The target was an anti-sigma factor from Gordonia.

Target sequence: MNPLPEPPYSADLLADYDAGVLSPEVSAHLRSHLNDDARAQRILAALAATRAELASTPPPLQEVPAAVAERLQHLVEGLGNTSA

Starting binder: SSEEKEIAIIAAARLALEYLIYKSIDKLSEEEEKFLEEIEKRLEKLGIPIAKELESEEEGISVLINYFIKLIIKFINQ

This is the structural model for those sequences.
Amino acid sequence: MNPLPEPPYSADLLADYDAGVLSPEVSAHLRSHLNDDARAQRILAALAATRAELASTPPPLQEVPAAVAERLQHLVEGLGNTSA
Amino acid sequence: SSEEKEIAIIAAARLALEYLIYKSIDKLSEEEEKFLEEIEKRLEKLGIPIAKELESEEEGISVLINYFIKLIIKFINQ
Repeated sequence: MNPLPEPPYSADLLADYDAGVLSPEVSAHLRSHLNDDARAQRILAALAATRAELASTPPPLQEVPAAVAERLQHLVEGLGNTSA
Repeated sequence: SSEEKEIAIIAAARLALEYLIYKSIDKLSEEEEKFLEEIEKRLEKLGIPIAKELESEEEGISVLINYFIKLIIKFINQ
């Protein structure tokens, strides 16, 4: 049995939680404890503020040269494979 | 979950991957160096909220890059 995380929760763990990449067991554990953790709530709110800024001022997507787009696609595929 | 999350994920993906690509290159052209500096400025600005909570600009950027990569991984694997 793997131990569940204990507070104080690291910023990286909270980022993983918010991104949705943690196991359902660990995610449910954090969700049940976050209502009582003001620091964790502030970190999650900071991440939400970052997402909002990205959504309001996204970089231009259509300006990427084909060769760069191919490199980006290969890197993205490599990240997906490492999760398997 | 739909179009709005995708726009933010794509923006985060480009910023994080471009940063990692250019940081992995041993010798950049002058134009590539200027582009990397602009990416770093954008990352510093995006990282202000998290850097405040962590009381560290360096840790804030590190957490931000990790976060963007995890968003990409989740997006690909859904």

All structures and effects described here were predicted by a model, and none was measured.

The first step, R42H/N66D, gave a large predicted loss against the starting binder, which remained the baseline. Binder R42 had hydrogen-bonded to the backbone of target T57, and N66 to target D16. The variant could not be placed reliably, perhaps partly because the new aspartate repelled D16.

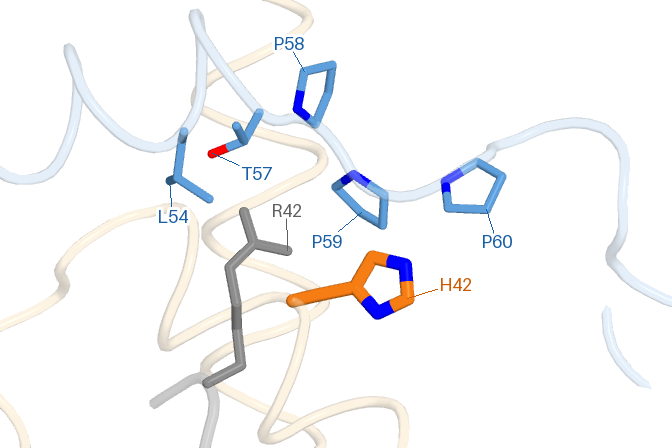
R42H overlaid on the baseline pose, with the old side chain gray, the new one orange and target residues, including T57 and P60, blue. The close-ups each come from a single predicted structure, whose polar contacts are dashed; the text goes by what most predictions agree on, which may be fewer bonds.

E53W/L64H was predicted to destabilize the complex severely. The mutations removed binder E53's salt bridge with target R42 and replaced L64, which had rested against target T50. No dependable binding mode emerged, and either substitution could have been responsible.

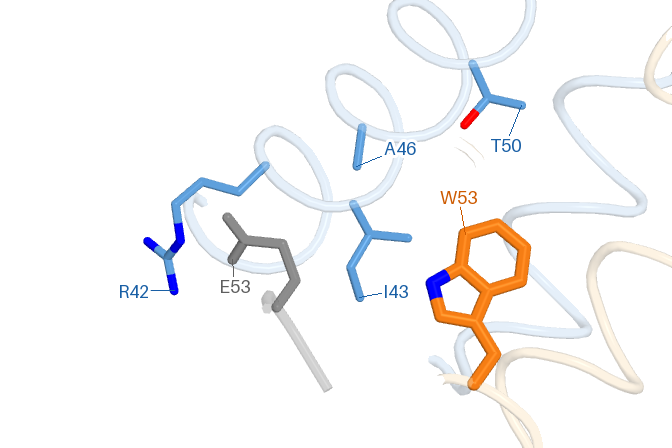
E53W superimposed on the baseline pose near target R42, I43 and A46.

With Y67L/K70N, the binder was predicted to bind much more weakly. Its Y67 had packed against target A15, D18, A19, L47 and R51, hydrogen-bonding to D18 and R51, while its K70 had paired with target D16. Leucine lacks the ring and hydroxyl, and asparagine the charge, which may explain why the variant's position became uncertain.

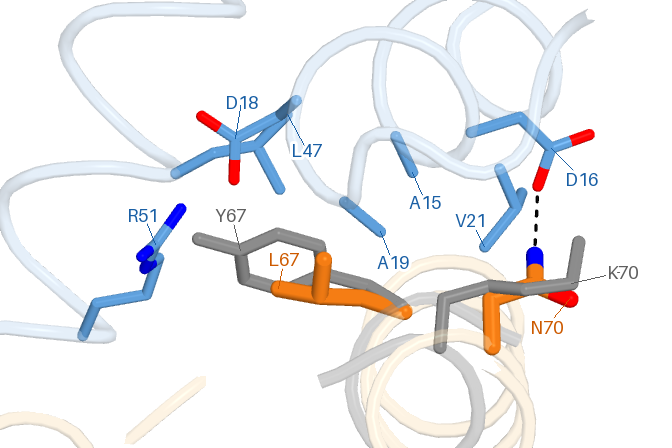
Y67L/K70N beside target D16, D18, V21 and R51.

Next, K45L/N66Q was predicted to diminish binding sharply. Leucine could not reproduce binder K45's salt bridge with target E53. Glutamine kept the amide that N66 had offered target D16, but on a longer arm, and the modelled complex was too uncertain to show whether it fitted.

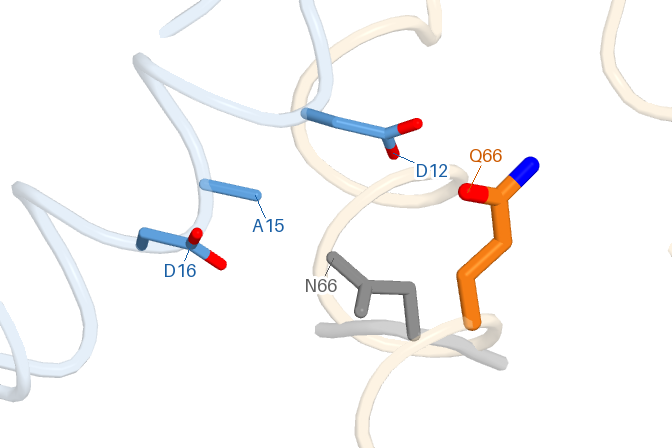
N66Q laid onto the baseline pose near target D12, A15 and D16.

L46K/F68Y brought a steep predicted loss. Both original binder residues had lain against target T50 and L54. The variant had no trustworthy placement, possibly because adding a charge and a hydroxyl made this largely nonpolar patch costly to bury.

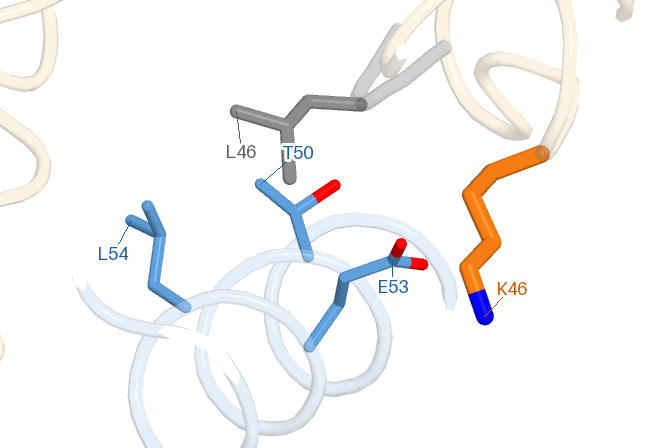
L46K overlaid on the baseline pose beside target T50, E53 and L54.

The step to K45H/L54P was predicted to destabilize the complex greatly. Mostly neutral histidine was probably a poor partner for target E53. Binder L54 had touched target A11 from the second helix, which proline may have distorted, though no reliable structure was available to confirm this.

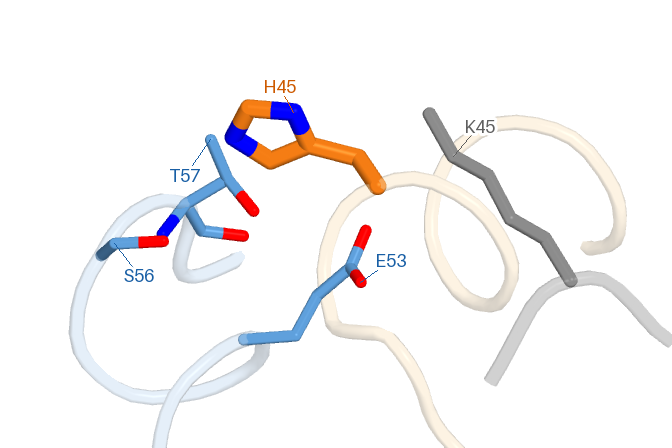
K45H superimposed on the baseline pose near target E53, S56 and T57.

For Y67M/I76D, the prediction was far weaker binding. Methionine could not supply binder Y67's hydrogen bonds to target D18 and R51, whereas I76 had only grazed target G80. The tyrosine therefore seemed the likelier cause, but the variant's contacts could not be established.

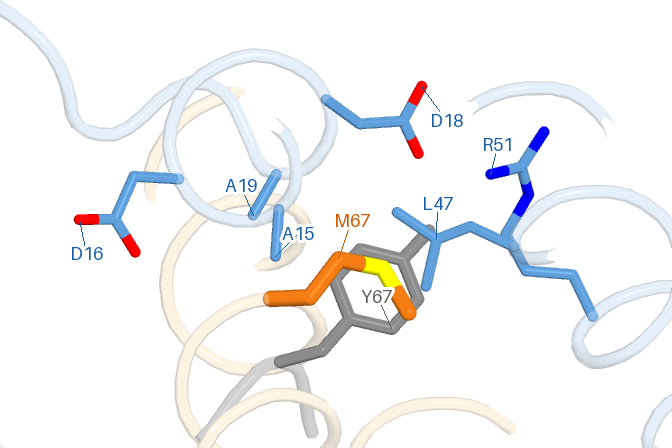
Y67M laid onto the baseline pose among target A15, D18, L47 and R51.

E18W/K45R produced a large predicted loss. Binder E18 had scarcely reached target L72, and the tryptophan now packed against target V64. Arginine, however, made no lasting contact, so the salt bridge to target E53 disappeared, and packing shifted along the binder's second helix. Keeping a charge did not guarantee keeping its partner.

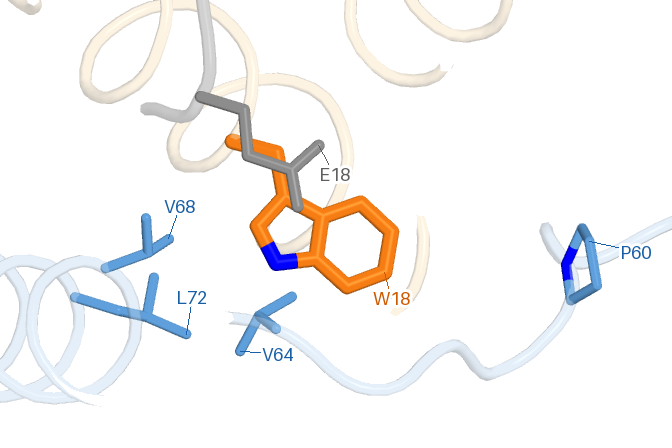
E18W with target P60, V64, V68 and L72.

L46F/I73E was predicted to diminish binding severely. Phenylalanine enlarged the binder side chain facing target T50, E53 and L54, while glutamate put a charge where I73 had met the hydrophobic target L79. With both changes present and no credible arrangement of the complex, this step could not rule out a ring at position 46.

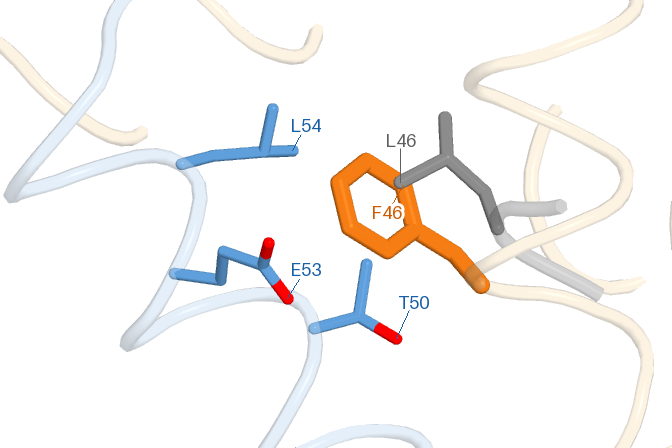
L46F beside target T50, E53 and L54.

The K45N/P49E variant was predicted to bind far more weakly. Binder N45 lost the link to target E53, and E49 only brushed target A46, where proline had nestled against both A46 and A49. Binder L64 also lost its packing against target T50. The two alanines probably offered little to a charged side chain.

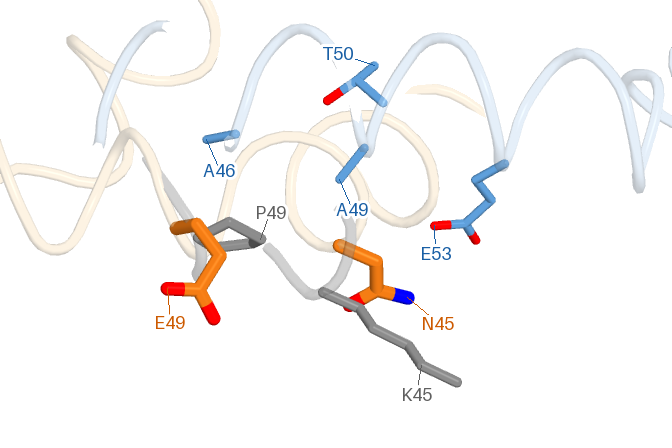
K45N/P49E facing target A46, A49, T50 and E53.

L46T/Y67R led to a heavy predicted loss, leaving the starting binder as the baseline. Threonine offered less nonpolar surface to target L54, and arginine may have been repelled by target R51, to which the tyrosine had hydrogen-bonded. Both ideas rested on the old contacts, since the new ones were uncertain.

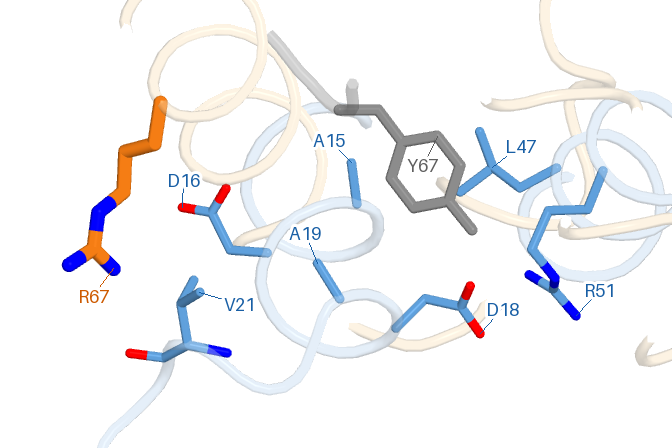
Y67R overlaid on the baseline pose near target D18, L47 and R51.

I25M/L46Y was predicted to boost binding and became the baseline. Binder Y46 kept the backbone hydrogen bond to target T50 and the packing against E53 and L54, while reaching P59 and hydrogen-bonding to the backbone of T57. Binder R42 gave up its own bond to T57 and settled against target P60, and packing around target T50 thinned. In a binder loop, M25 just grazed target R71, where isoleucine had made no stable contact. Tyrosine's reach and hydroxyl plausibly helped, although neither mutation was tested alone.

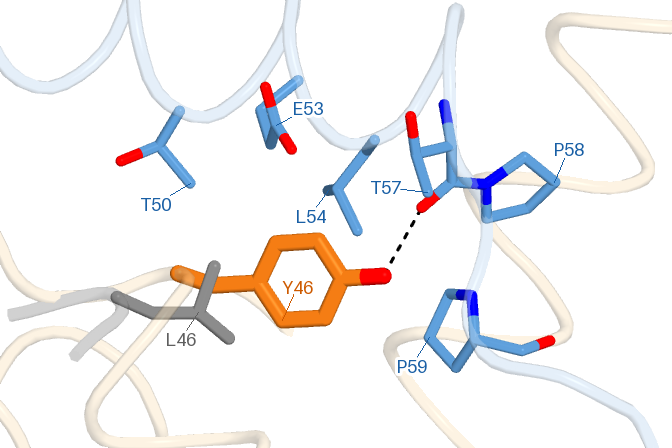
L46Y among target T50, E53, L54, T57 and P59.

On this new baseline, E18D/L64D was predicted to destabilize the complex markedly. Binder E18 had lightly touched target V64 and L72, and binder L64 target T50. Such slight contacts hardly explained why the variant could not be positioned, though burying an aspartate at position 64 may have been costly.

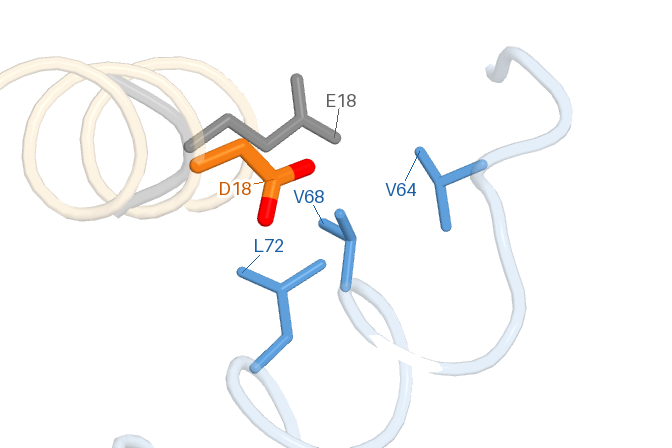
E18D superimposed on the baseline pose near target V64, V68 and L72.

R42T/K70H gave a pronounced predicted loss. Binder T42 only skimmed target P59, whereas arginine had leaned on P60. Binder H70 still met target V21, but exchanged the salt bridge with D16 for a hydrogen bond, probably a weaker way to engage that acid.

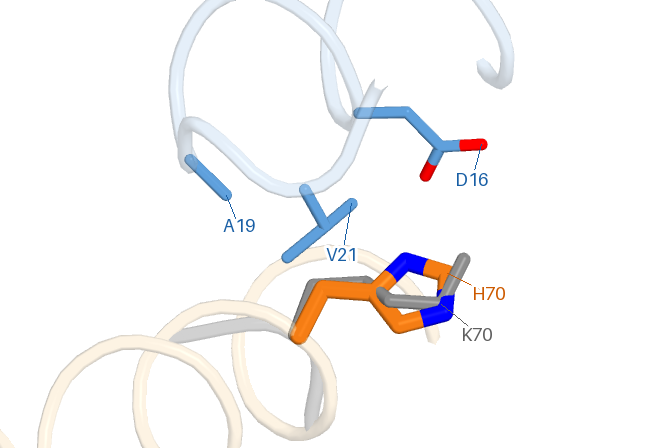
K70H beside target D16, A19 and V21.

A8I/I69S was predicted to diminish binding greatly. Binder position 8 switched from target L54 to A55, and position 69 made no persistent target contact before or after. Some packing was even gained elsewhere, so the contacts did not explain the result.

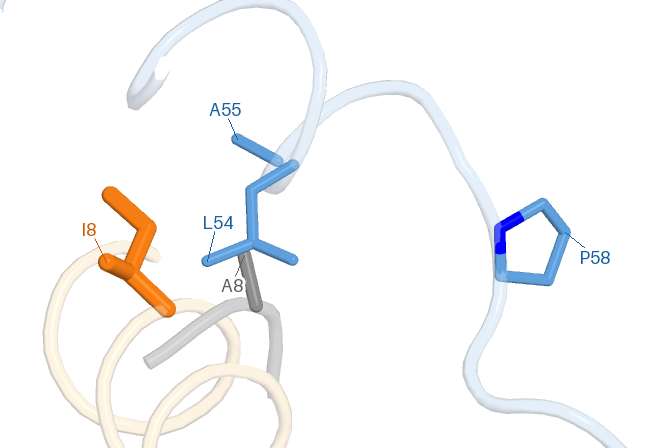
A8I with target L54, A55 and P58.

F35H/I72F yielded a predicted gain and was kept. Binder H35 rested against target V64, where phenylalanine had had no regular partner. Binder F72 packed against target V76 and L79, whereas isoleucine had merely brushed L79. Binder L17, E18 and E32 also gained packing with target L79, V64 and P65, respectively. Fuller coverage of these nonpolar residues may have helped, but the two mutations' contributions could not be separated.

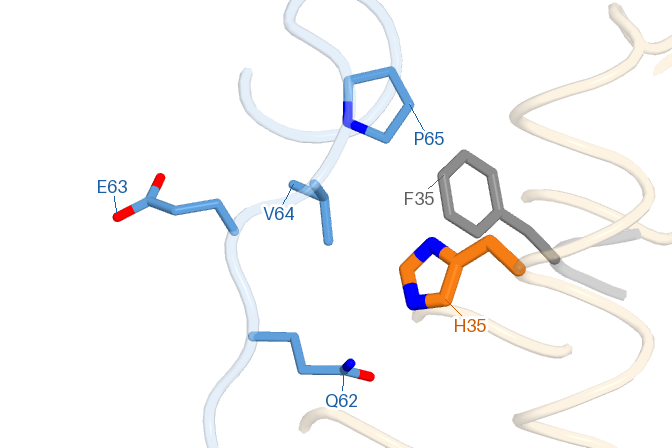
F35H near target Q62, E63, V64 and P65.

The best design carried I25M/F35H/L46Y/I72F and was predicted to bind much more tightly than the starting binder.

Final binder: SSEEKEIAIIAAARLALEYLIYKSMDKLSEEEEKHLEEIEKRLEKYGIPIAKELESEEEGISVLINYFIKLFIKFINQ

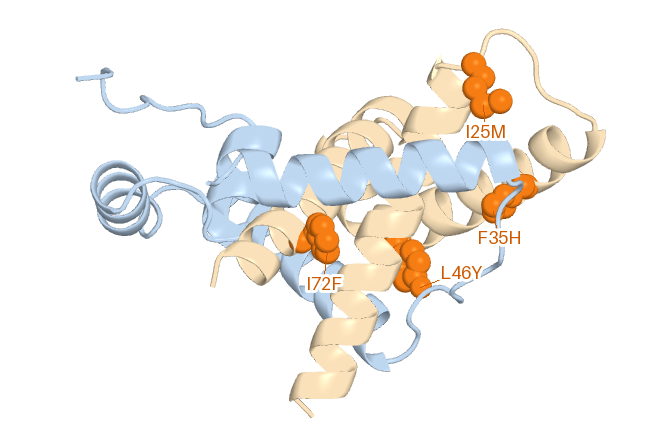
The final complex, with the target pale blue, the binder pale orange and the mutated side chains as orange spheres.

The predictions favored a binder that kept its polar anchors: Y67 for packing and hydrogen bonds at target D18 and R51, N66 and K70 for target D16, K45 for target E53, and a glutamate at binder position 53 for target R42. Around these, they favored nonpolar packing, with binder P49 on target A46 and A49, F68 on target T50 and L54, and I73 on target L79. The gains came in pairs: a tyrosine at 46 reaching the target's T57 backbone and P59, together with M25, and a phenylalanine at 72 covering target V76 and L79, together with H35 against target V64.

The predictions disfavored variants that replaced binder Y67, K45 or K70, put proline at 54, or introduced charge at the nonpolar positions 46, 49, 64 and 73. Because mutations always came in pairs, these cautions were best supported where losses recurred with different partners, above all at binder K45 and Y67.